Designing an antibody Fv against CyaY

The target is CyaY from Azotobacter vinelandii, a bacterial relative of frataxin involved in iron-sulfur cluster assembly. The site lies mainly on its beta strands, with neighbouring loops and a short helical stretch.

Target sequence: MSLTEARFHELIDDLQQNVEDVFEDSDLDVDLENSAGVLSVRFENGSQLILSRQEPLRQLWLAARSGGFHFDYDEAGGRWICDASGDSLGELLARVTLEQIGEELEFPEL

Starting antibody: VH: QVTLVESGGGVVQPGRSLRLSCAFSGFSLSTSGMGVGWIRQAPGKGLEWVAHIYWEDDKYYNPALKSRFTISRDNSKNTLYLQMNSLRAEDTAVYFCARIYFGSDFLFDYWGQGTTVTVSS VL: DIQMTQSPSFLSASVGDRVSITCKASQDIRRYVAWYQQKPGKAPKLLIYYASYLQSGVPDRFSGSGSGTDFTLTISSLQPEDFATYYCQQYYSWPYTFGQGTKLEIK

Predicted starting complex, target first:
Amino acid sequence: MSLTEARFHELIDDLQQNVEDVFEDSDLDVDLENSAGVLSVRFENGSQLILSRQEPLRQLWLAARSGGFHFDYDEAGGRWICDASGDSLGELLARVTLEQIGEELEFPEL
Amino acid sequence: QVTLVESGGGVVQPGRSLRLSCAFSGFSLSTSGMGVGWIRQAPGKGLEWVAHIYWEDDKYYNPALKSRFTISRDNSKNTLYLQMNSLRAEDTAVYFCARIYFGSDFLFDYWGQGTTVTVSS
Amino acid sequence: DIQMTQSPSFLSASVGDRVSITCKASQDIRRYVAWYQQKPGKAPKLLIYYASYLQSGVPDRFSGSGSGTDFTLTISSLQPEDFATYYCQQYYSWPYTFGQGTKLEIK
């Protein structure tokens, strides 16, 4: 893997800020908390999304109602890619948000 | 403390039905990221996934068992059920109830002690 | 279905030994492997998830490694309470499947 520790954390910080911005710019009532590098999104219905960083693996982890998803950064594409399905993080965030709260949100290239 | 207690096992003839129950405490199935399921173990054999249910009532079955087994729950009693129809000798096993938790990557983190089902003439 | 094949099926060891149990998947499952411990007459207990992450409350003498198709559970210094049967499990794709088990007994 070619990611340095510093670049990995920069990439994770950037994606977490983009995700926060999507939810903050929406009309949705969500509780956003970023603590110790872990982003938690809690919806009104009590469900949540959790985005955490796994530095030794250089991975982003997403916990959602439908499961746990693990992402590697694709340097060539500039996106985070699920190691099991091949979905981008943006595609998967849109899907799990729709599944959990019935809302269609657009996420940037992540 | 999380506990799960299975009941309803026994000796039955092939072709009959049996309903298993699992009473659980220390968590609520209505909490997001929770699930409960059934895993079985035939005598001297390994573990086999039977079925599980998530907090939103999404249900998943082992394809080999789906036609005969139905998972359900009663939230007012904190109880999980497994309806087993058209029982066969190969269904003889200890049936475990187990919790699924998102914090353990949606794996079975707490298990009951199991209830024994014996299908024989 | 993804088959999980454990080796050895049976292992005899002494207290204080370092032991390793392997699990081979029939296809690439990335790191989607869990390990369980089961003592006679008791339910399984989750030890390891995502190939190498220790479940809460599990002693750190247990460790897991591997990716792709080959996975290993290691006990660094065997204790009397570790004599049990160990199962690997894949959760890469449905249906989830278990290995056939490795029985660890005292020498």
């Amino acid at each position: 893997m070619s990611l340095t520790e510093a670049r990995f954390h920069e990439l994770i910080d950037d994606l977490q800020q983009n995700v926060e911005d999507v939810f903050e710019d929406s009309d949705l009532d969500v509780d956003l908390e970023n603590s110790a590098g872990v982003l938690s999104v809690r919806f009104e219905n009590g469900s949540q999304l959790i985005l955490s960083r796994q530095e030794p693996l250089r991975q982003l982890w997403l916990a959602a109602r439908s499961g746990g998803f693990h992402f590697d950064y694709d340097e060539a594409g500039g996106r985070w890619i699920c190691d099991a399905s091949g979905d981008s993080l943006g595609e998967l965030l849109a899907r799990v948000t729709l599944e959990q709260i019935g809302e269609e949100l657009e996420f940037p290239e992540l | 403390q999380v506990t799960l207690v299975e009941s309803g096992g026994g000796v039955v003839q092939p072709g009959r039905s049996l309903r298993l129950s699992c009473a659980f405490s220390g968590f609520s199935l209505s909490t997001s990221g929770m699930g409960v399921g059934w895993i079985r173990q035939a005598p001297g054999k390994g573990l086999e996934w039977v079925a599980h249910i998530y907090w939103e009532d999404d249900k998943y079955y082992n394809p080999a068992l789906k036609s005969r087994f139905t998972i359900s729950r009663d939230n007012s009693k904190n109880t999980l059920y497994l309806q087993m129809n058209s029982l066969r000798a190969e269904d003889t096993a200890v049936y475990f109830c187990a919790r699924i938790y998102f914090g353990s990557d949606f794996l079975f983190d707490y298990w009951g002690q199991g209830t024994t089902v014996t299908v024989s003439s | 279905d993804i088959q999980m094949t454990q080796s050895p099926s049976f292992l005899s060891a002494s207290v204080g030994d370092r032991v390793s149990i392997t699990c081979k998947a029939s296809q690439d499952i990335r790191r989607y492997v869990a390990w369980y411990q089961q003592k006679p007459g008791k339910a399984p207990k989750l030890l390891i998830y995502y190939a190498s992450y220790l479940q809460s409350g599990v002693p750190d003498r247990f460790s897991g490694s591997g990716s792709g198709t080959d996975f290993t559970l290691t006990i660094s210094s065997l204790q009397p309470e570790d004599f049990a049967t160990y199962y690997c499990q894949q959760y890469y794709s449905w249906p989830y499947t278990f290995g056939q088990g490795t029985k660890l007994e005292i020498k």

All structures and binding outcomes here are computed predictions, not laboratory measurements. Residues are numbered sequentially along each chain, not by an antibody scheme.

1. The starting design has no reliable pose, so its contacts are unknown. What happens with heavy-chain F102→L and light-chain R30→Y and Y92→W? Result: The candidate scores as poorly as the start. It also finds no settled pose, leaving no contacts to interpret, and the start remains the running best.

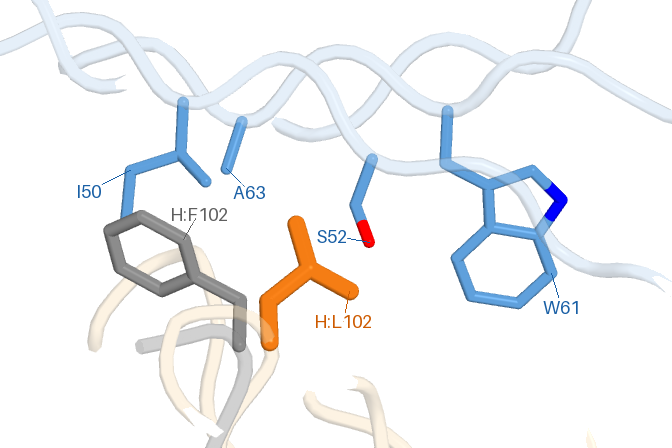
Heavy-chain F102→L near target I50, S52, W61 and A63, with the old binder overlaid on the new pose, the old side chain gray, the new one orange and target residues blue. Throughout, dashed lines are the polar contacts of just the one model drawn; the text follows the consensus of the predictions, so the two can differ.

2. Again from the start, what follows from heavy-chain F102→Y and F106→Y with light-chain R30→K, W94→Y and Y96→W? Result: Predicted affinity is far higher, and all five changes are carried forward. In the third heavy-chain binding loop, Y102 rests on target I50 and A63, while Y106 covers target A63, G67 and G68 and hydrogen-bonds to the backbone of target A64. Such small residues probably leave a flat surface that suits a ring. Light-chain K30 grazes target D83, and light-chain Y94 and W96 make no lasting contact. No single change can be credited.

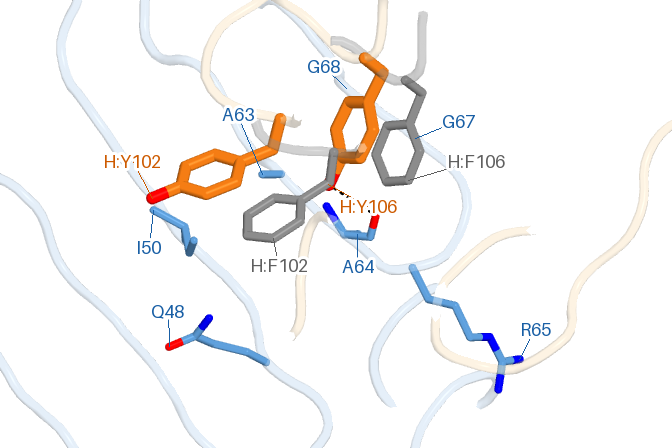
Heavy-chain F106→Y and F102→Y with target I50, A63, A64, G67 and G68.

3. Heavy-chain W55, in the second binding loop, lies against target A64 and R65. What does W55→Q do? Result: The candidate scores about level with the running best and is not kept. The glutamine meets target S47. Heavy-chain S32 and D105 gain contacts, while the salt bridge from heavy-chain E56 to target R65 is among the losses. These shifts may cancel, and tryptophan seems dispensable here.

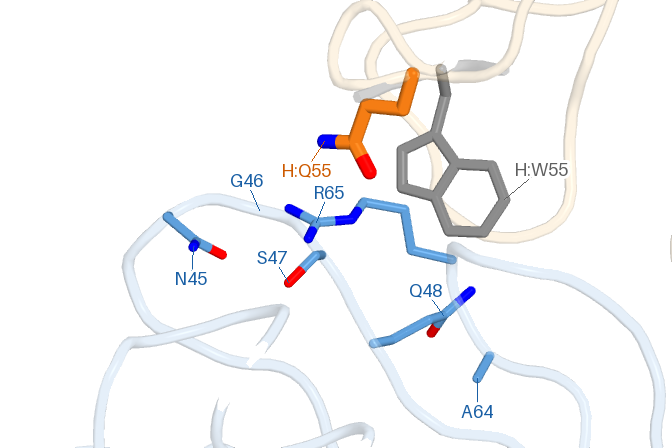
Heavy-chain W55→Q with target G46, S47, A64 and R65.

4. Heavy-chain G33 has no stable contact, while heavy-chain Y102 and Y106 cover the patch around target A63. How do heavy-chain G33→A, Y102→W and Y106→F fare? Result: This candidate scores far above the running best and replaces it. Heavy-chain W102 sits on target I50 and A63, which heavy-chain A33 also brushes. Heavy-chain F106 keeps the ring contacts without the hydrogen bond, so that bond appears unnecessary. Fuller burial of a nonpolar patch is a plausible reason, though the changes act together.

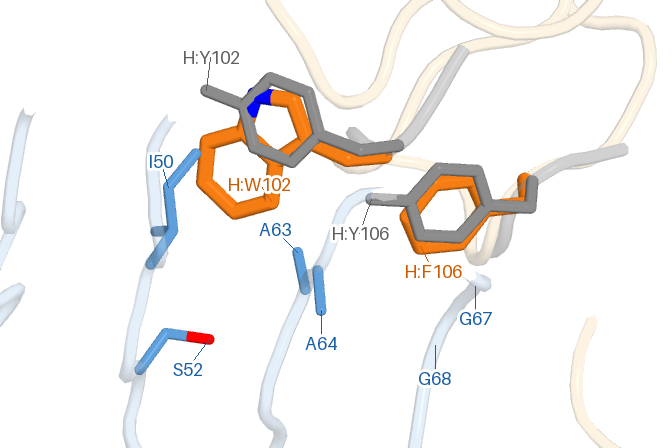
Heavy-chain Y106→F and Y102→W with target I50, A63, G67 and G68.

5. Neither heavy-chain M34 nor S104 touches the target consistently. What comes of M34→V with S104→N? Result: Predicted affinity is probably lower, and neither change is kept. The new side chains also lack steady contacts, so the interface offers no explanation.

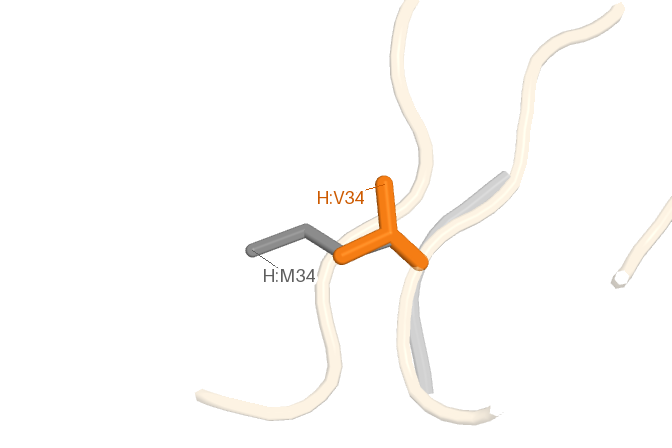
Heavy-chain M34→V, with no target residue near enough to draw.

6. Heavy-chain Y101 likewise has no regular partner on the target. What about heavy-chain Y101→T with S104→N? Result: The pair scores below the running best and is dropped. Neither new residue engages the target, but other contacts move, and heavy-chain W55 leaves target S47. An indirect effect on loop shape is possible.

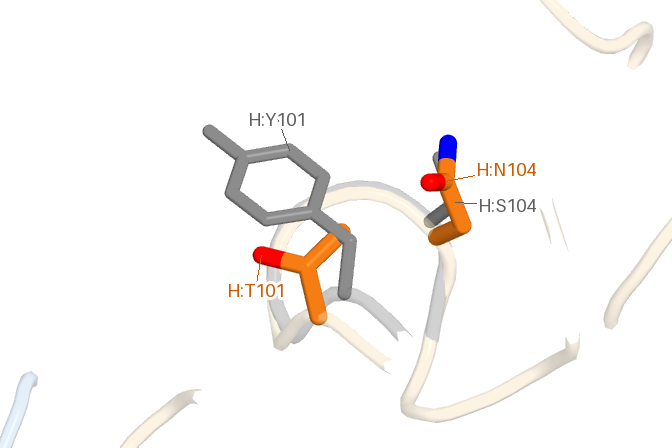
Heavy-chain Y101→T and S104→N, with no target residue in drawing range.

7. Heavy-chain A33, in the first binding loop, lightly touches target I50 and A63. What is the effect of heavy-chain A33→G with S104→N? Result: Predicted affinity is lower, so the running best stands. Neither new residue holds a contact, and heavy-chain W55 shifts from target S47 to A64. Removing the methyl group may leave a gap over the nonpolar patch, although the asparagine could share the blame.

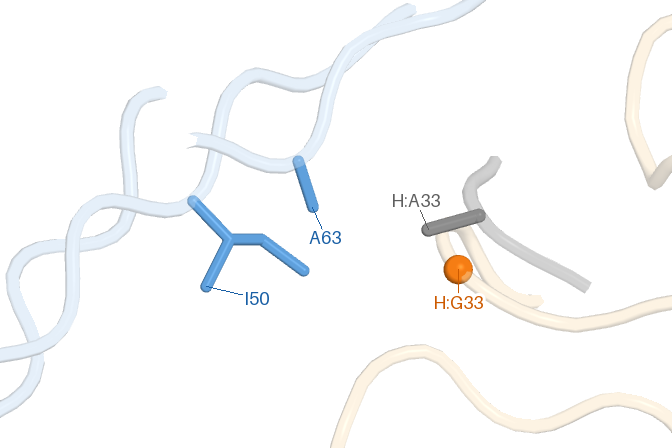
Heavy-chain A33→G with target I50 and A63.

8. Heavy-chain G103 makes no steady contact. What if G103→S joins heavy-chain A33→G and S104→N? Result: The candidate scores far below the running best and is set aside. None of the three new residues stays on the target. Only the serine distinguishes this from candidate 7, which suggests that it adds to the loss. Glycine may allow a backbone turn that positions the adjacent heavy-chain W102.

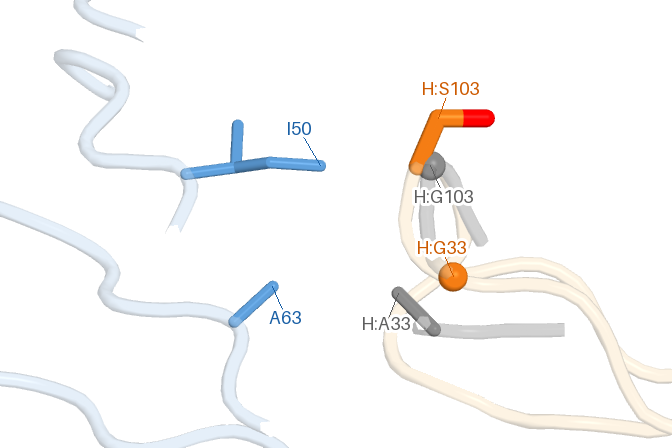
Heavy-chain A33→G and G103→S with target I50 and A63.

9. Heavy-chain T31 just reaches target Q48. How does heavy-chain T31→D with S104→N compare? Result: Predicted affinity is essentially unchanged, and the running best stays. The aspartate hydrogen-bonds to target Q48, and heavy-chain S32 gains hydrogen bonds too, but contacts are lost elsewhere, including heavy-chain W102 with target A63. New hydrogen bonds must replace bonds to water, so their net benefit may be small, or the asparagine may offset it.

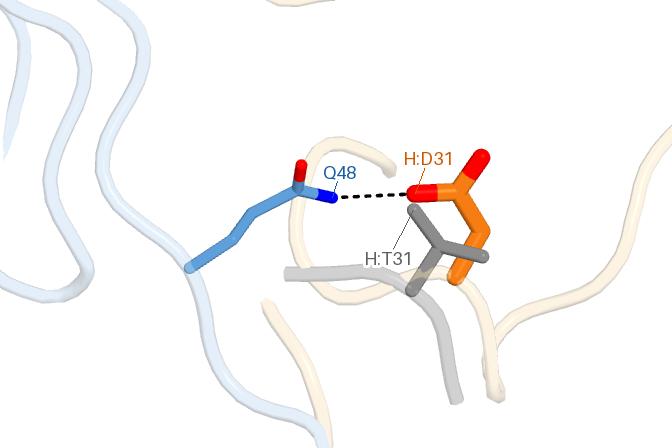
Heavy-chain T31→D with target Q48.

10. Heavy-chain W55 now rests on target S47 and R65, and heavy-chain Y101 still has no stable contact. What do W55→F and Y101→T bring? Result: The candidate scores slightly above the running best, and both changes are adopted. The phenylalanine keeps those partners and adds target G46, while the threonine makes no lasting contact. The smaller ring may fit this strand more closely, but its share of the gain is unknown.

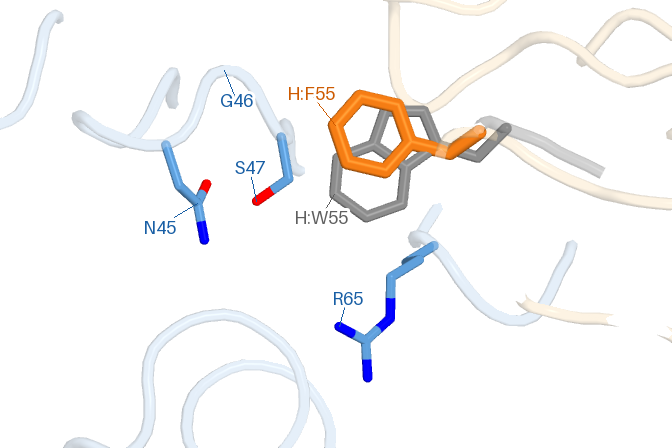
Heavy-chain W55→F with target N45, G46, S47 and R65.

11. Heavy-chain A33 grazes target I50, while heavy-chain S104 and light-chain Y94 have no steady partners. What happens with A33→V, S104→N and Y94→T? Result: Predicted affinity is lower, and the set is not kept. The valine presses on target I50 and A63, and the other two new residues remain unengaged. Among other shifts, heavy-chain Y54 and F55 lose target S66 and R65, respectively. This candidate alone cannot show which change is costly.

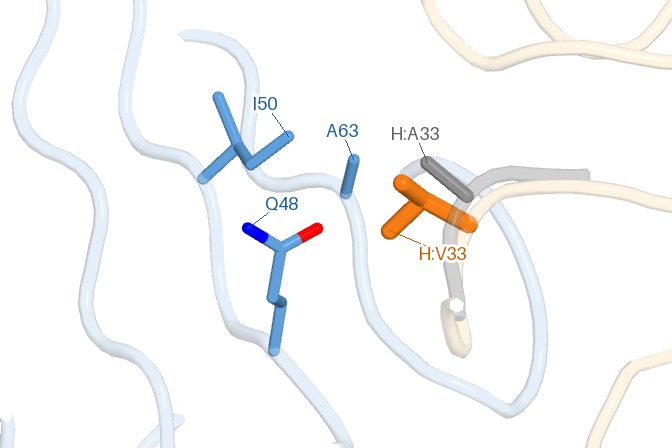
Heavy-chain A33→V with target Q48, I50 and A63.

12. In the heavy chain, A33 brushes target I50, F55 covers target G46, S47 and R65, and T101 has no regular contact. Where do A33→G, F55→W and T101→Y lead? Result: They score far below the running best and are discarded. The glycine loses contact, the tryptophan lies on target A64 and R65, and heavy-chain E56 gains a salt bridge to target R65. This is candidate 4 with only heavy-chain A33→G added. Since candidate 4 trails the running best only slightly, the missing methyl group probably explains most of the drop.

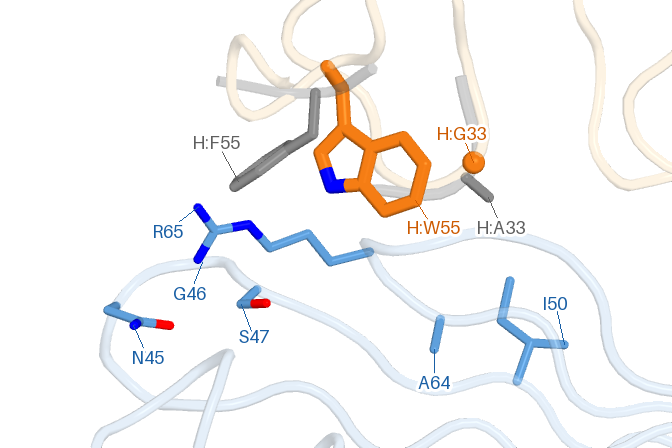
Heavy-chain F55→W and A33→G with target G46, S47, I50, A64 and R65.

13. Heavy-chain A33 still has only its glancing contact with target I50. What does A33→V do alone? Result: Predicted affinity is higher, making this the running best. The valine settles on target A63, and its branched nonpolar side chain probably fills space that alanine and glycine leave open. Heavy-chain Y54 and F55 lose the same contacts as in candidate 11, so that earlier decline points to heavy-chain S104→N, light-chain Y94→T or both.

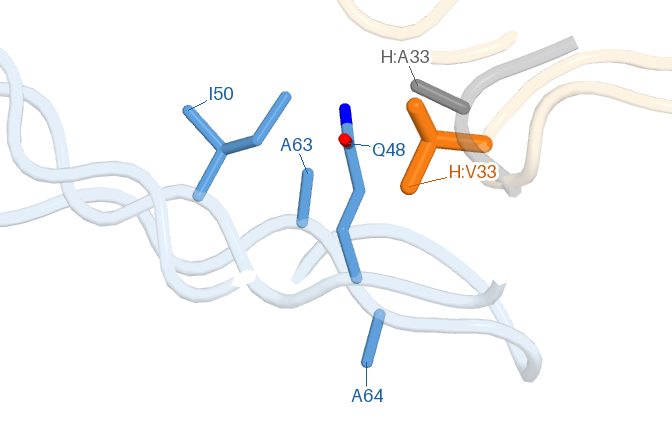
Heavy-chain A33→V with target Q48, I50, A63 and A64.

14. Heavy-chain W102 covers target I50 and A63, and light-chain Y92 meets target A84. What follows from W102→I with Y92→F? Result: The candidate scores far below the running best, which is retained. Both new residues keep the same partners, but heavy-chain D58 loses its salt bridge to target R65, and heavy-chain D105 leaves target W61 and H70. The broad tryptophan ring may support the whole pose in a way isoleucine cannot, though the lost tyrosine hydroxyl could also matter.

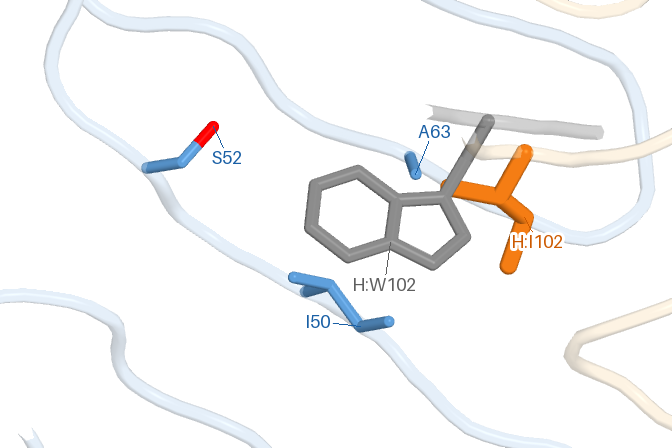
Heavy-chain W102→I with target I50, S52 and A63.

Candidate 13 is the overall best, scoring far above the start with a confidently predicted interface. It differs from the start by heavy-chain G33→V, W55→F, Y101→T and F102→W, and light-chain R30→K, W94→Y and Y96→W.

Final antibody: VH: QVTLVESGGGVVQPGRSLRLSCAFSGFSLSTSVMGVGWIRQAPGKGLEWVAHIYFEDDKYYNPALKSRFTISRDNSKNTLYLQMNSLRAEDTAVYFCARITWGSDFLFDYWGQGTTVTVSS VL: DIQMTQSPSFLSASVGDRVSITCKASQDIKRYVAWYQQKPGKAPKLLIYYASYLQSGVPDRFSGSGSGTDFTLTISSLQPEDFATYYCQQYYSYPWTFGQGTKLEIK

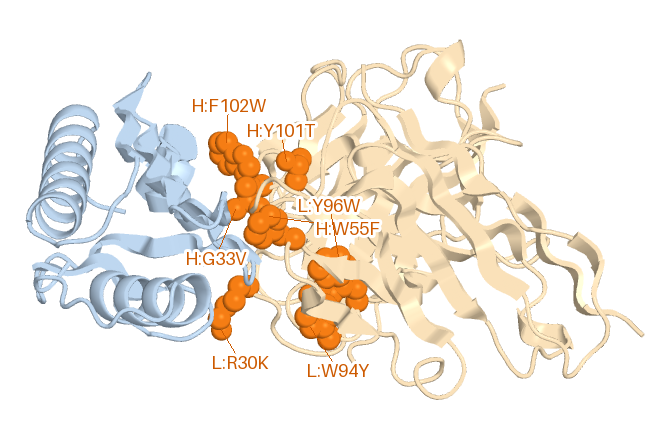
The final complex, with the target pale blue, the binder pale orange and side chains that differ from the start as orange spheres.

The predictions favor nonpolar cover over target I50, A63, G67 and G68. The heavy chain supplies it with tryptophan at 102, phenylalanine at 106 and valine at 33, where the preference for valine over alanine over glycine is the best-isolated lesson. Heavy-chain position 55, beside target G46 and S47, is more tolerant, with phenylalanine a reasonable choice.

Around this core, the model has heavy-chain S32 hydrogen-bonding to the backbone of target Q48, heavy-chain D58 pairing with target R65, and heavy-chain D105 hydrogen-bonding to target H70. Light-chain tyrosines 32, 49, 50, 53 and 92 spread over target L57, W61, H70, D83 and A84, although none of these surrounding positions is tested alone.

The predictions argue against glycine at heavy-chain 33, serine at heavy-chain 103 and, less certainly, an aliphatic residue at heavy-chain 102. Heavy-chain S104→N is never isolated, but no candidate carrying it improves on the running best.